# Mutations in a nanobody directed at a bacterial DUF4258 domain

An arginine on a β-strand marks the site studied here, on a bacterial DUF4258 domain-containing protein. Nearby helices add a glutamate and nonpolar side chains. The binder is a 126-residue nanobody, numbered sequentially along its chain. All structures and binding effects come from computation, with none measured.

Target sequence: MNCATIRFSRHAFERMFERGLSPALIEQSIATAEPIKAYPDDRPYPSVLLLAFHRQTPVHLVVARDPVTENCVVVTVYIPDAKRWHEDFKTRRDQ

Starting nanobody: QVQLVESGGGLVQPGGSLRLSCAASGSIFSIISQGWYRQAPGKQRELVAHIYSDGSTNYADSVKGRFTISRDNAKNTVYLQMNSLKPEDTAVYYCNEANLIPIDDRDDGFILIPSWGQGTQVTVSS

Folding the sequences together gives this model.
Amino acid sequence: MNCATIRFSRHAFERMFERGLSPALIEQSIATAEPIKAYPDDRPYPSVLLLAFHRQTPVHLVVARDPVTENCVVVTVYIPDAKRWHEDFKTRRDQ
Amino acid sequence: QVQLVESGGGLVQPGGSLRLSCAASGSIFSIISQGWYRQAPGKQRELVAHIYSDGSTNYADSVKGRFTISRDNAKNTVYLQMNSLKPEDTAVYYCNEANLIPIDDRDDGFILIPSWGQGTQVTVSS
């Protein structure tokens, strides 16, 4: 996913800190990420759930992207729970 | 204002080597990543290599095992060692540095902004 800039809200930054996820890790994850779900109705911009791996650890990121400027906002980031996700971390188990 | 100056590009034969340098000045915010991108005629700019603040690296698949990124923090300089060069490596190579900048607005967040050098031409031809 290509972002001209990456913005972190205070909330997103605090959640990253709580989980030990640095801005460098987030930048690297967005650069390598696979889009696994779109949220085209999200406002103010459409968002996408991204899957990336850091040293074989899966990371999920919700990123909103302005399609005109390519400026990105990190909405949330988390380590997907293996009990709720299949081994590919793309498909929910209990759906 | 971050300023980035690339050097070390040129003409080289296939199988040859080049070392690119990127000297940075004016960095007053946290550096998150530094790296190299390239753009061949008619193609989009693509990542070649990143080195991150924790020292980890990321390479495009097309250059793994042939290119090495490194950093000299005392000189504020990032290097790209390019070995076993191929005609497909012909491009303008741009260095970049991404800085984390606090936003003074109601969200009190941060923004990661890249700065770019002017580019240096690398040509791999017989």

Initially, the binder's CDR3 runs along the target strand, with F110 and L112 hydrogen-bonding backbone to backbone with target F8 and I6. Binder D105 and D107 form salt bridges to target R7, and D108 to R10. CDR1 and CDR2 meet helical target residues P23, A24, E27 and Q28. Each mutant derives from the best design so far, called the parent. Mutated positions always belong to the binder.

## S53→E + L112→V

S53 in CDR2 grazes target A24, while L112 pairs with the I6 backbone and packs against I6 and E27. Bearing these substitutions, the binder is predicted to bind far less strongly. No reliable pose emerges. Valine may be too short, or the added acid may be unwelcome near target E27.

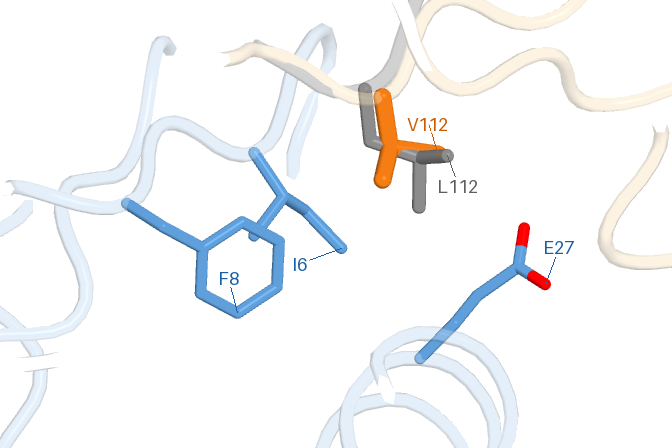
L112→V beside target I6, F8 and E27, with the old side chain gray, the new one orange and target residues blue. The close-ups each come from a single predicted structure, whose polar contacts are dashed; only those that persist from model to model count as bonds in the text.

## D54→S + A98→R

D54 in CDR2 has no stable contact, and A98 in CDR3 only brushes target E27. Judged against the parent, the pair confers improved predicted binding. R98 forms a salt bridge with E27 and a hydrogen bond to the target's C3 backbone, while S54 makes no lasting contact. Arginine's reach and charge offer a likely explanation, though it is not tested alone. Both mutations are carried forward.

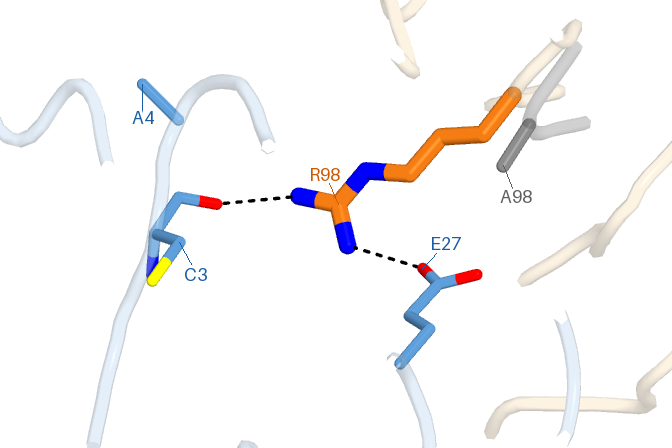
A98→R with target C3, A4 and E27.

## N58→H + R98→S

N58 in CDR2 lightly touches target A31 and T32, and R98 links E27 to C3. For this mutant, the interface is predicted to bind far worse. The binder finds no convincing placement. Serine lacks arginine's length and charge, but histidine may also contribute.

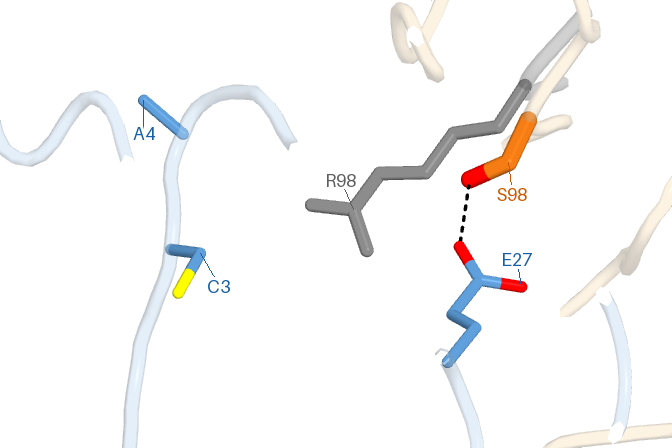
R98→S with target C3, A4 and E27.

## N58→K + F110→V

N58 lies at the interface margin, whereas F110 pairs with the target's F8 backbone and rests on F13. Bearing both substitutions, the binder is expected to bind much less strongly. Its pose is uncertain. Loss of the aromatic ring is a plausible cause, inseparable here from the added lysine.

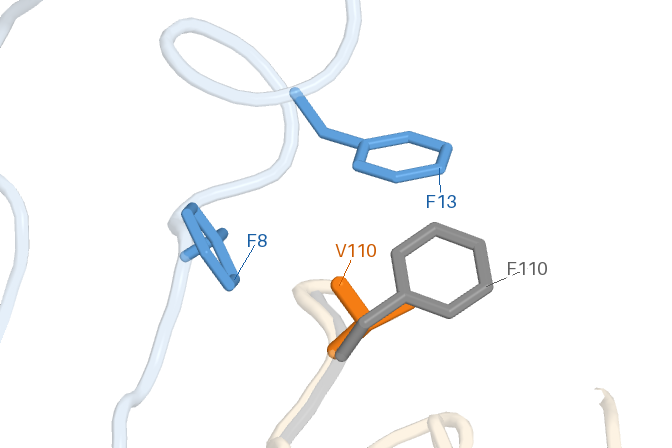
F110→V with target F8 and F13.

## D104→L + D108→G

Within CDR3, D104 has no persistent contact and D108 now only skims target R10. Relative to the parent, these mutations improve computed binding. L104 stays off the target, G108 grazes R7 and R10, and binder I111 gains packing against R7. The contacts explain little, though a less acidic, more flexible loop may settle more easily. This mutant becomes the parent.

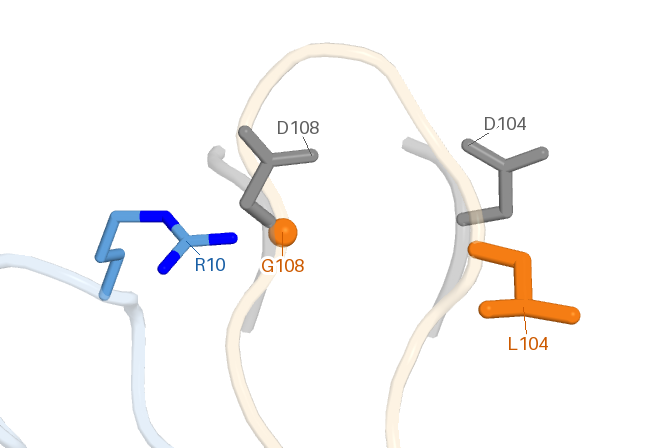
D108→G and D104→L, shown with target R10.

## I32→N + G109→M

I32 in CDR1 packs against target P23 and A24, and G109 in CDR3 barely reaches F8, S9 and R10. For this mutant, the modelled interface binds better. N32 makes no stable contact, but M109 spreads across R7, F8, S9 and V73, plausibly filling surface that glycine leaves bare.

The pose also shifts. Binder L100 leaves F8, F13 and P23, while H50 hydrogen-bonds to E27, Y52 reaches A31 and framework L47 meets N2. Neither mutation can take sole credit, and both are retained.

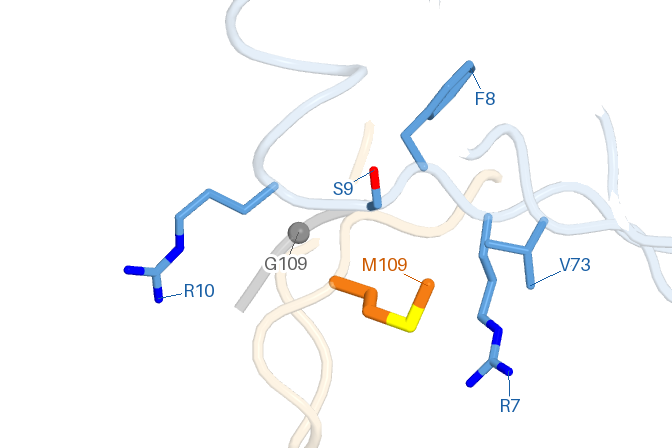
G109→M with target R7, F8, S9, R10 and V73.

## S33→G + I111→V

S33 in CDR1 hydrogen-bonds to target E27, and I111 lies against R7. With these substitutions, the binder is predicted to bind far less strongly. V111 still meets R7, but G33 loses E27, and binder R98 loses a hydrogen bond that it makes to the A4 backbone in the parent. The missing hydroxyl may leave the glutamate less well satisfied.

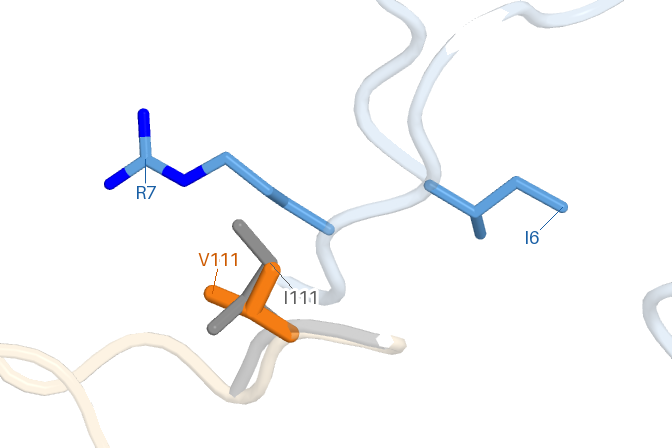
I111→V with target I6 and R7.

## G108→A + F110→L

G108 skims target R10, while F110 pairs with F8 and packs against F8 and F13. Judged against the parent, the pair greatly diminishes predicted binding. L110 keeps those contacts and A108 meets R7, yet the pose moves. Binder H50 releases E27, and R98 releases A4 and I6. Altered loop shape may therefore disturb distant contacts.

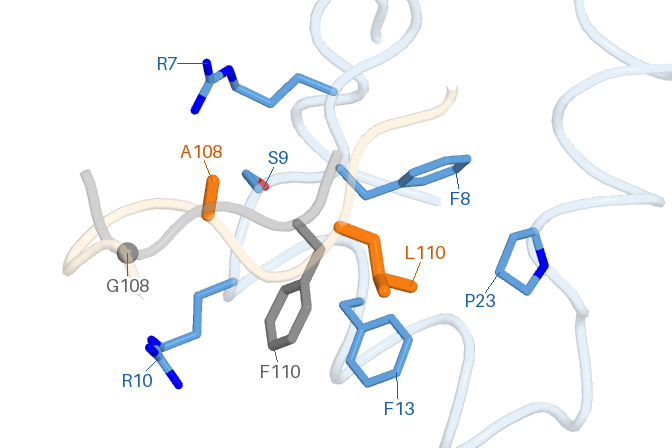
F110→L and G108→A with target R7, F8, S9, R10, F13 and P23.

## M109→W + I111→E

M109 covers target R7, F8, S9 and V73, and I111 also packs against R7. For this mutant, the interface is expected to bind far worse. No dependable pose is found. Tryptophan may be too bulky, and glutamate, despite complementing arginine's charge, replaces nonpolar packing in an already acidic loop.

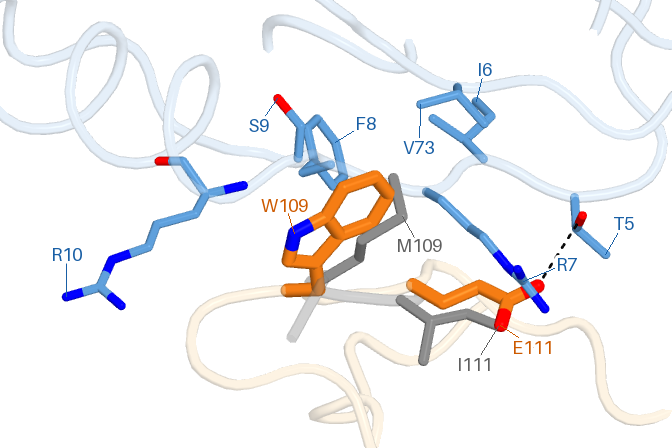
M109→W and I111→E with target T5 through R10 and V73.

## Y52→F + L112→Y

Y52 in CDR2 rests on target E27, Q28 and A31. L112 pairs with I6 and contacts I6, F8 and P23. Bearing these substitutions, the binder has much weaker predicted binding. Both positions keep their partners, and Y112 adds packing on E27 and a hydrogen bond to the P23 backbone, while binder R98 loses A4. These contacts do not explain so large a decline.

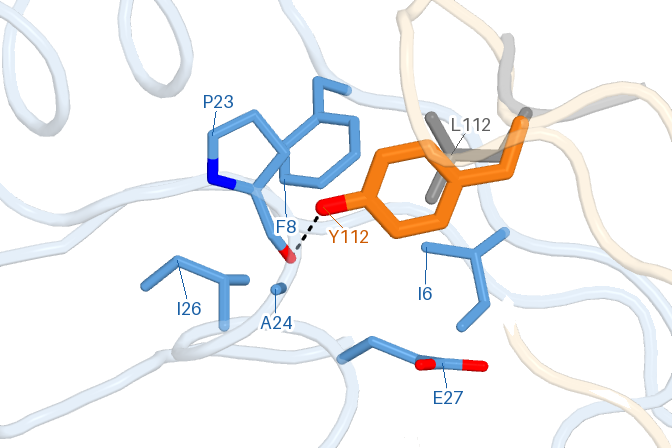
L112→Y with target I6, F8, P23, A24, I26 and E27.

## R98→Y + D107→W

R98 engages target C3, A4, I6 and E27, and D107 forms a salt bridge with R7. Compared with the parent, the pair sharply reduces computed binding. The complex has no trustworthy pose. Exchanging complementary charges for large neutral rings probably removes attraction and adds crowding.

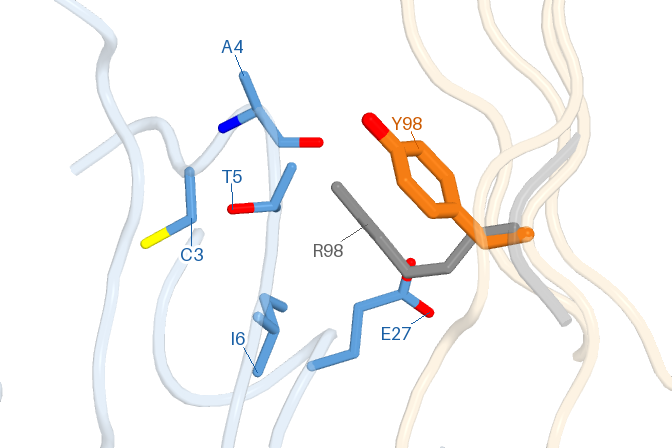
R98→Y laid onto the parent's pose, with target C3, A4, T5, I6 and E27.

## D105→V + P114→R

D105 forms a salt bridge with target R7, and P114, late in CDR3, packs against T5. For this mutant, the modelled interface binds worse. V105 loses R7, R114 merely brushes C3 and A4, and binder L47 and R98 lose N2 and A4, respectively. The new side chains apparently offer little in return for the lost charge pairing and packing.

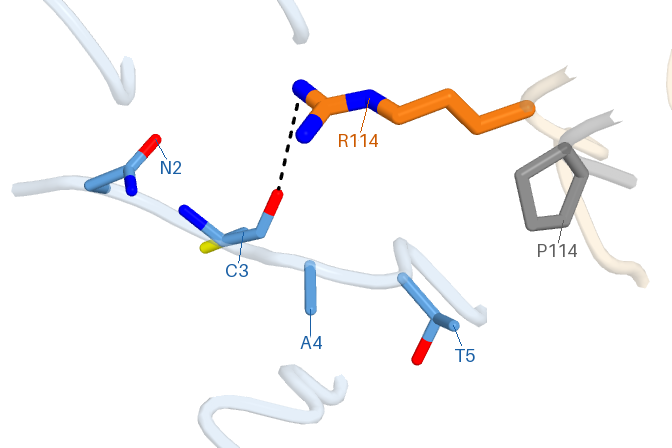
P114→R with target N2, C3, A4 and T5.

## L100→I + M109→L

L100 in CDR3 contacts target A24, and M109 spans R7 through S9 and V73. Bearing these substitutions, the binder is predicted to bind with about the same strength. I100 keeps A24, and L109 keeps all but V73. Similar nonpolar side chains seem to suffice, even though the R98 bond to A4 and the D107 salt bridge disappear. The parent stays unchanged.

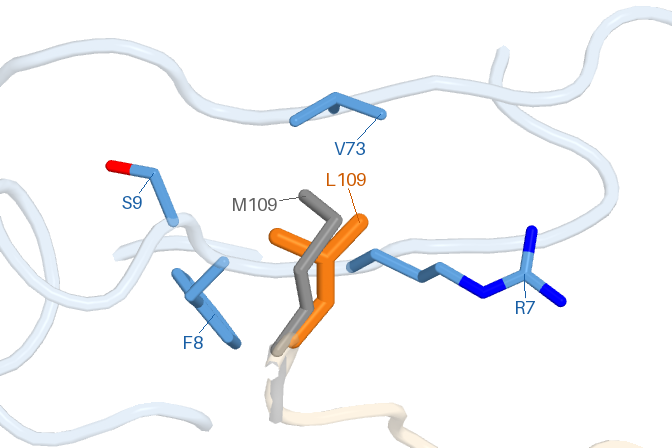
M109→L with target R7, F8, S9 and V73.

## D107→Y + F110→Y

D107 pairs with the charge of target R7, and F110 sits against F8 and F13. Judged against the parent, these mutations confer far poorer predicted binding. Y107 only grazes R10. Y110 keeps its backbone bond and F13 contact but stops packing on F8. Binder H50 loses E27 and R98 loses A4 and I6, which new packing by L100, I111 and L112 apparently cannot offset.

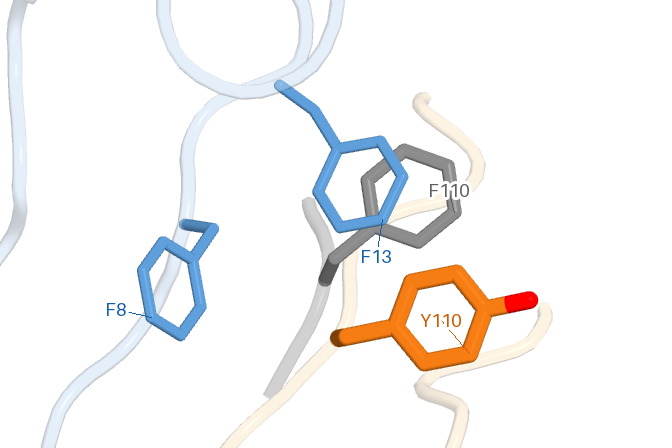
F110→Y with target F8 and F13.

## M109→G + F110→V

M109 covers the target strand and V73, while F110 meets F8 and F13. For this mutant, the interface is computed to bind worse. V110 retains its partners, but G109 barely reaches the strand. Binder L100, I103 and R106 gain contacts, whereas L47, H50 and R98 lose them. The smaller side chains probably fill the site less well.

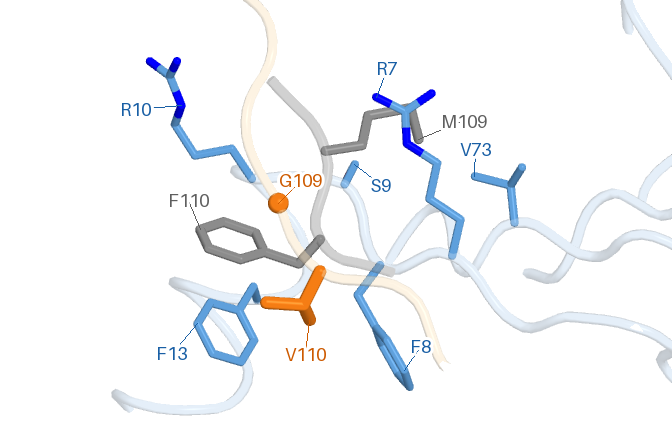
F110→V and M109→G with target R7, F8, S9, R10, F13 and V73.

## Y52→T + I111→E

Y52 lies across target E27, Q28 and A31, and I111 against R7. With both substitutions, the binder is expected to bind far less strongly. T52 only brushes Q28, and E111 packs against R7 without forming a salt bridge. The pose shifts, separating binder S56 from Q28, R98 from A4 and L112 from P23. Threonine is probably too small to cover the helix.

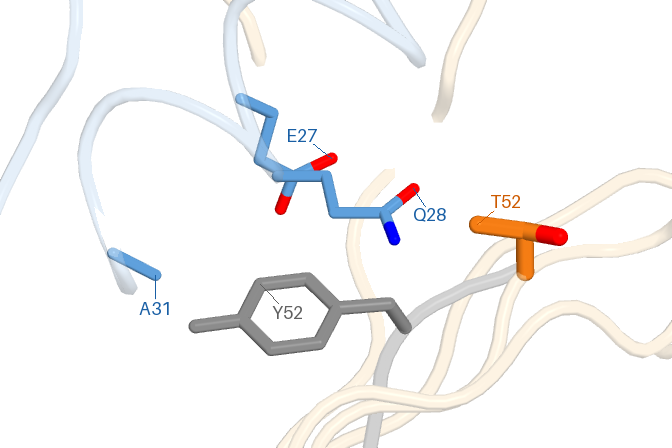
Y52→T with target E27, Q28 and A31.

## Y52→F + R98→S

Y52 and R98 both contact target E27, with R98 extending to C3, A4 and I6. Relative to the parent, the pair greatly weakens predicted binding. No credible pose results. Phenylalanine preserves the contacts at position 52 in an earlier mutant, which casts suspicion on serine, although that mutant also fares poorly.

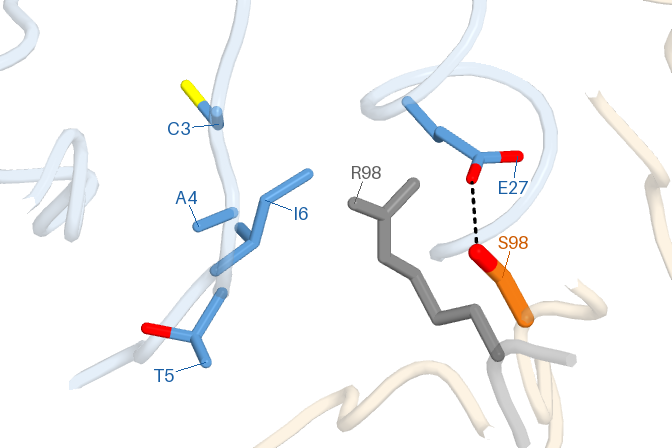
R98→S with target C3, A4, T5, I6 and E27.

## R98→S + G108→Y

R98 bridges target E27 and the N-terminal segment, while G108 skims R10. For this mutant, the modelled interface binds far worse. S98 keeps only a hydrogen bond to E27. In a shifted pose, Y108 occupies F8, S9 and V73, and binder D107 and M109 pair with the R10 and F8 backbones. L47, H50 and Y52 lose contacts, suggesting that the rearranged loop fits at the expense of the rest.

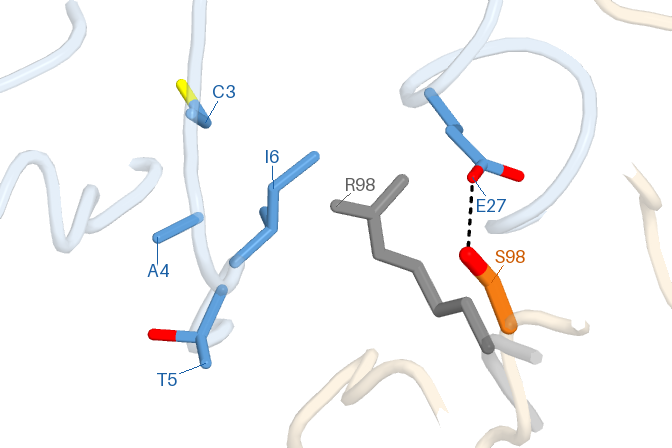
R98→S with target C3, A4, T5, I6 and E27.

## R98→A + P114→R

R98 forms the salt bridge to target E27, and P114 rests on T5. Bearing these substitutions, the binder is predicted to bind much less strongly. A98 barely reaches E27, while R114 takes over the salt bridge and the A4 hydrogen bond. Binder L112 loses P23. Arginine supplied from this position seems a poor substitute, and losing proline may add to the cost.

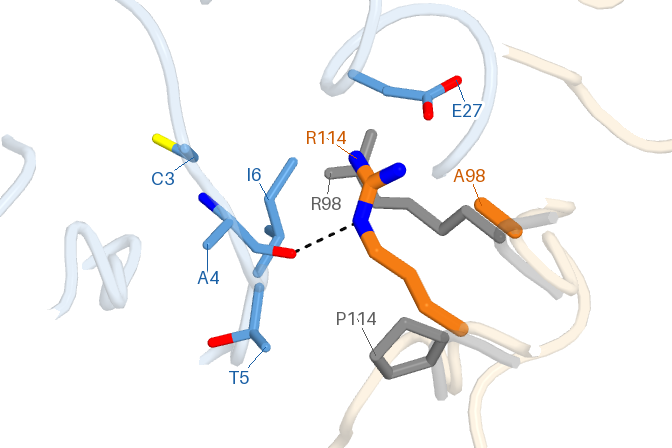
R98→A and P114→R with target C3, A4, T5, I6 and E27.

## What the target favors

The best design carries I32→N + D54→S + A98→R + D104→L + D108→G + G109→M. Its predicted binding is far better than that of the starting nanobody, and its interface is modelled with confidence.

Final nanobody: QVQLVESGGGLVQPGGSLRLSCAASGSIFSINSQGWYRQAPGKQRELVAHIYSSGSTNYADSVKGRFTISRDNAKNTVYLQMNSLKPEDTAVYYCNERNLIPILDRDGMFILIPSWGQGTQVTVSS

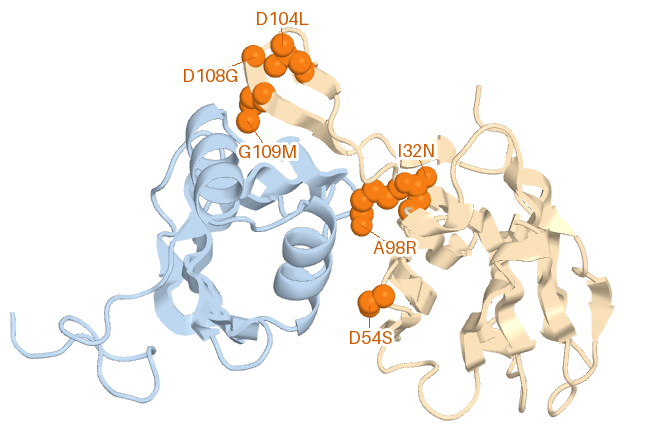
The final complex, with the target pale blue, the binder pale orange and side chains that differ from the start as orange spheres.

Because mutations come in pairs, individual preferences remain inferences. At target E27, the predictions favor a long, positive side chain at binder position 98 that also reaches the C3 and A4 backbone, supported by hydrogen bonds from S33 and H50. On the same helix, they favor an aromatic Y52, with S54 and S56 bonding to Q28.

Along the target strand, they favor backbone pairing through F110 and L112, whose side chains pack on F8 and F13 or on I6, F8 and P23. Position 109 suits a medium-sized nonpolar residue, methionine or leucine. Target R7 is best served by nonpolar I111 and nearby aspartates at 105 and 107, although the salt bridge from 107 appears dispensable. Glycine at 108 and proline at 114 are worth keeping.

The predictions disfavor removing or relocating R98, replacing F110 or L112, placing glutamate at 111, and introducing large rings at 107 through 109, even where a ring gains local contacts.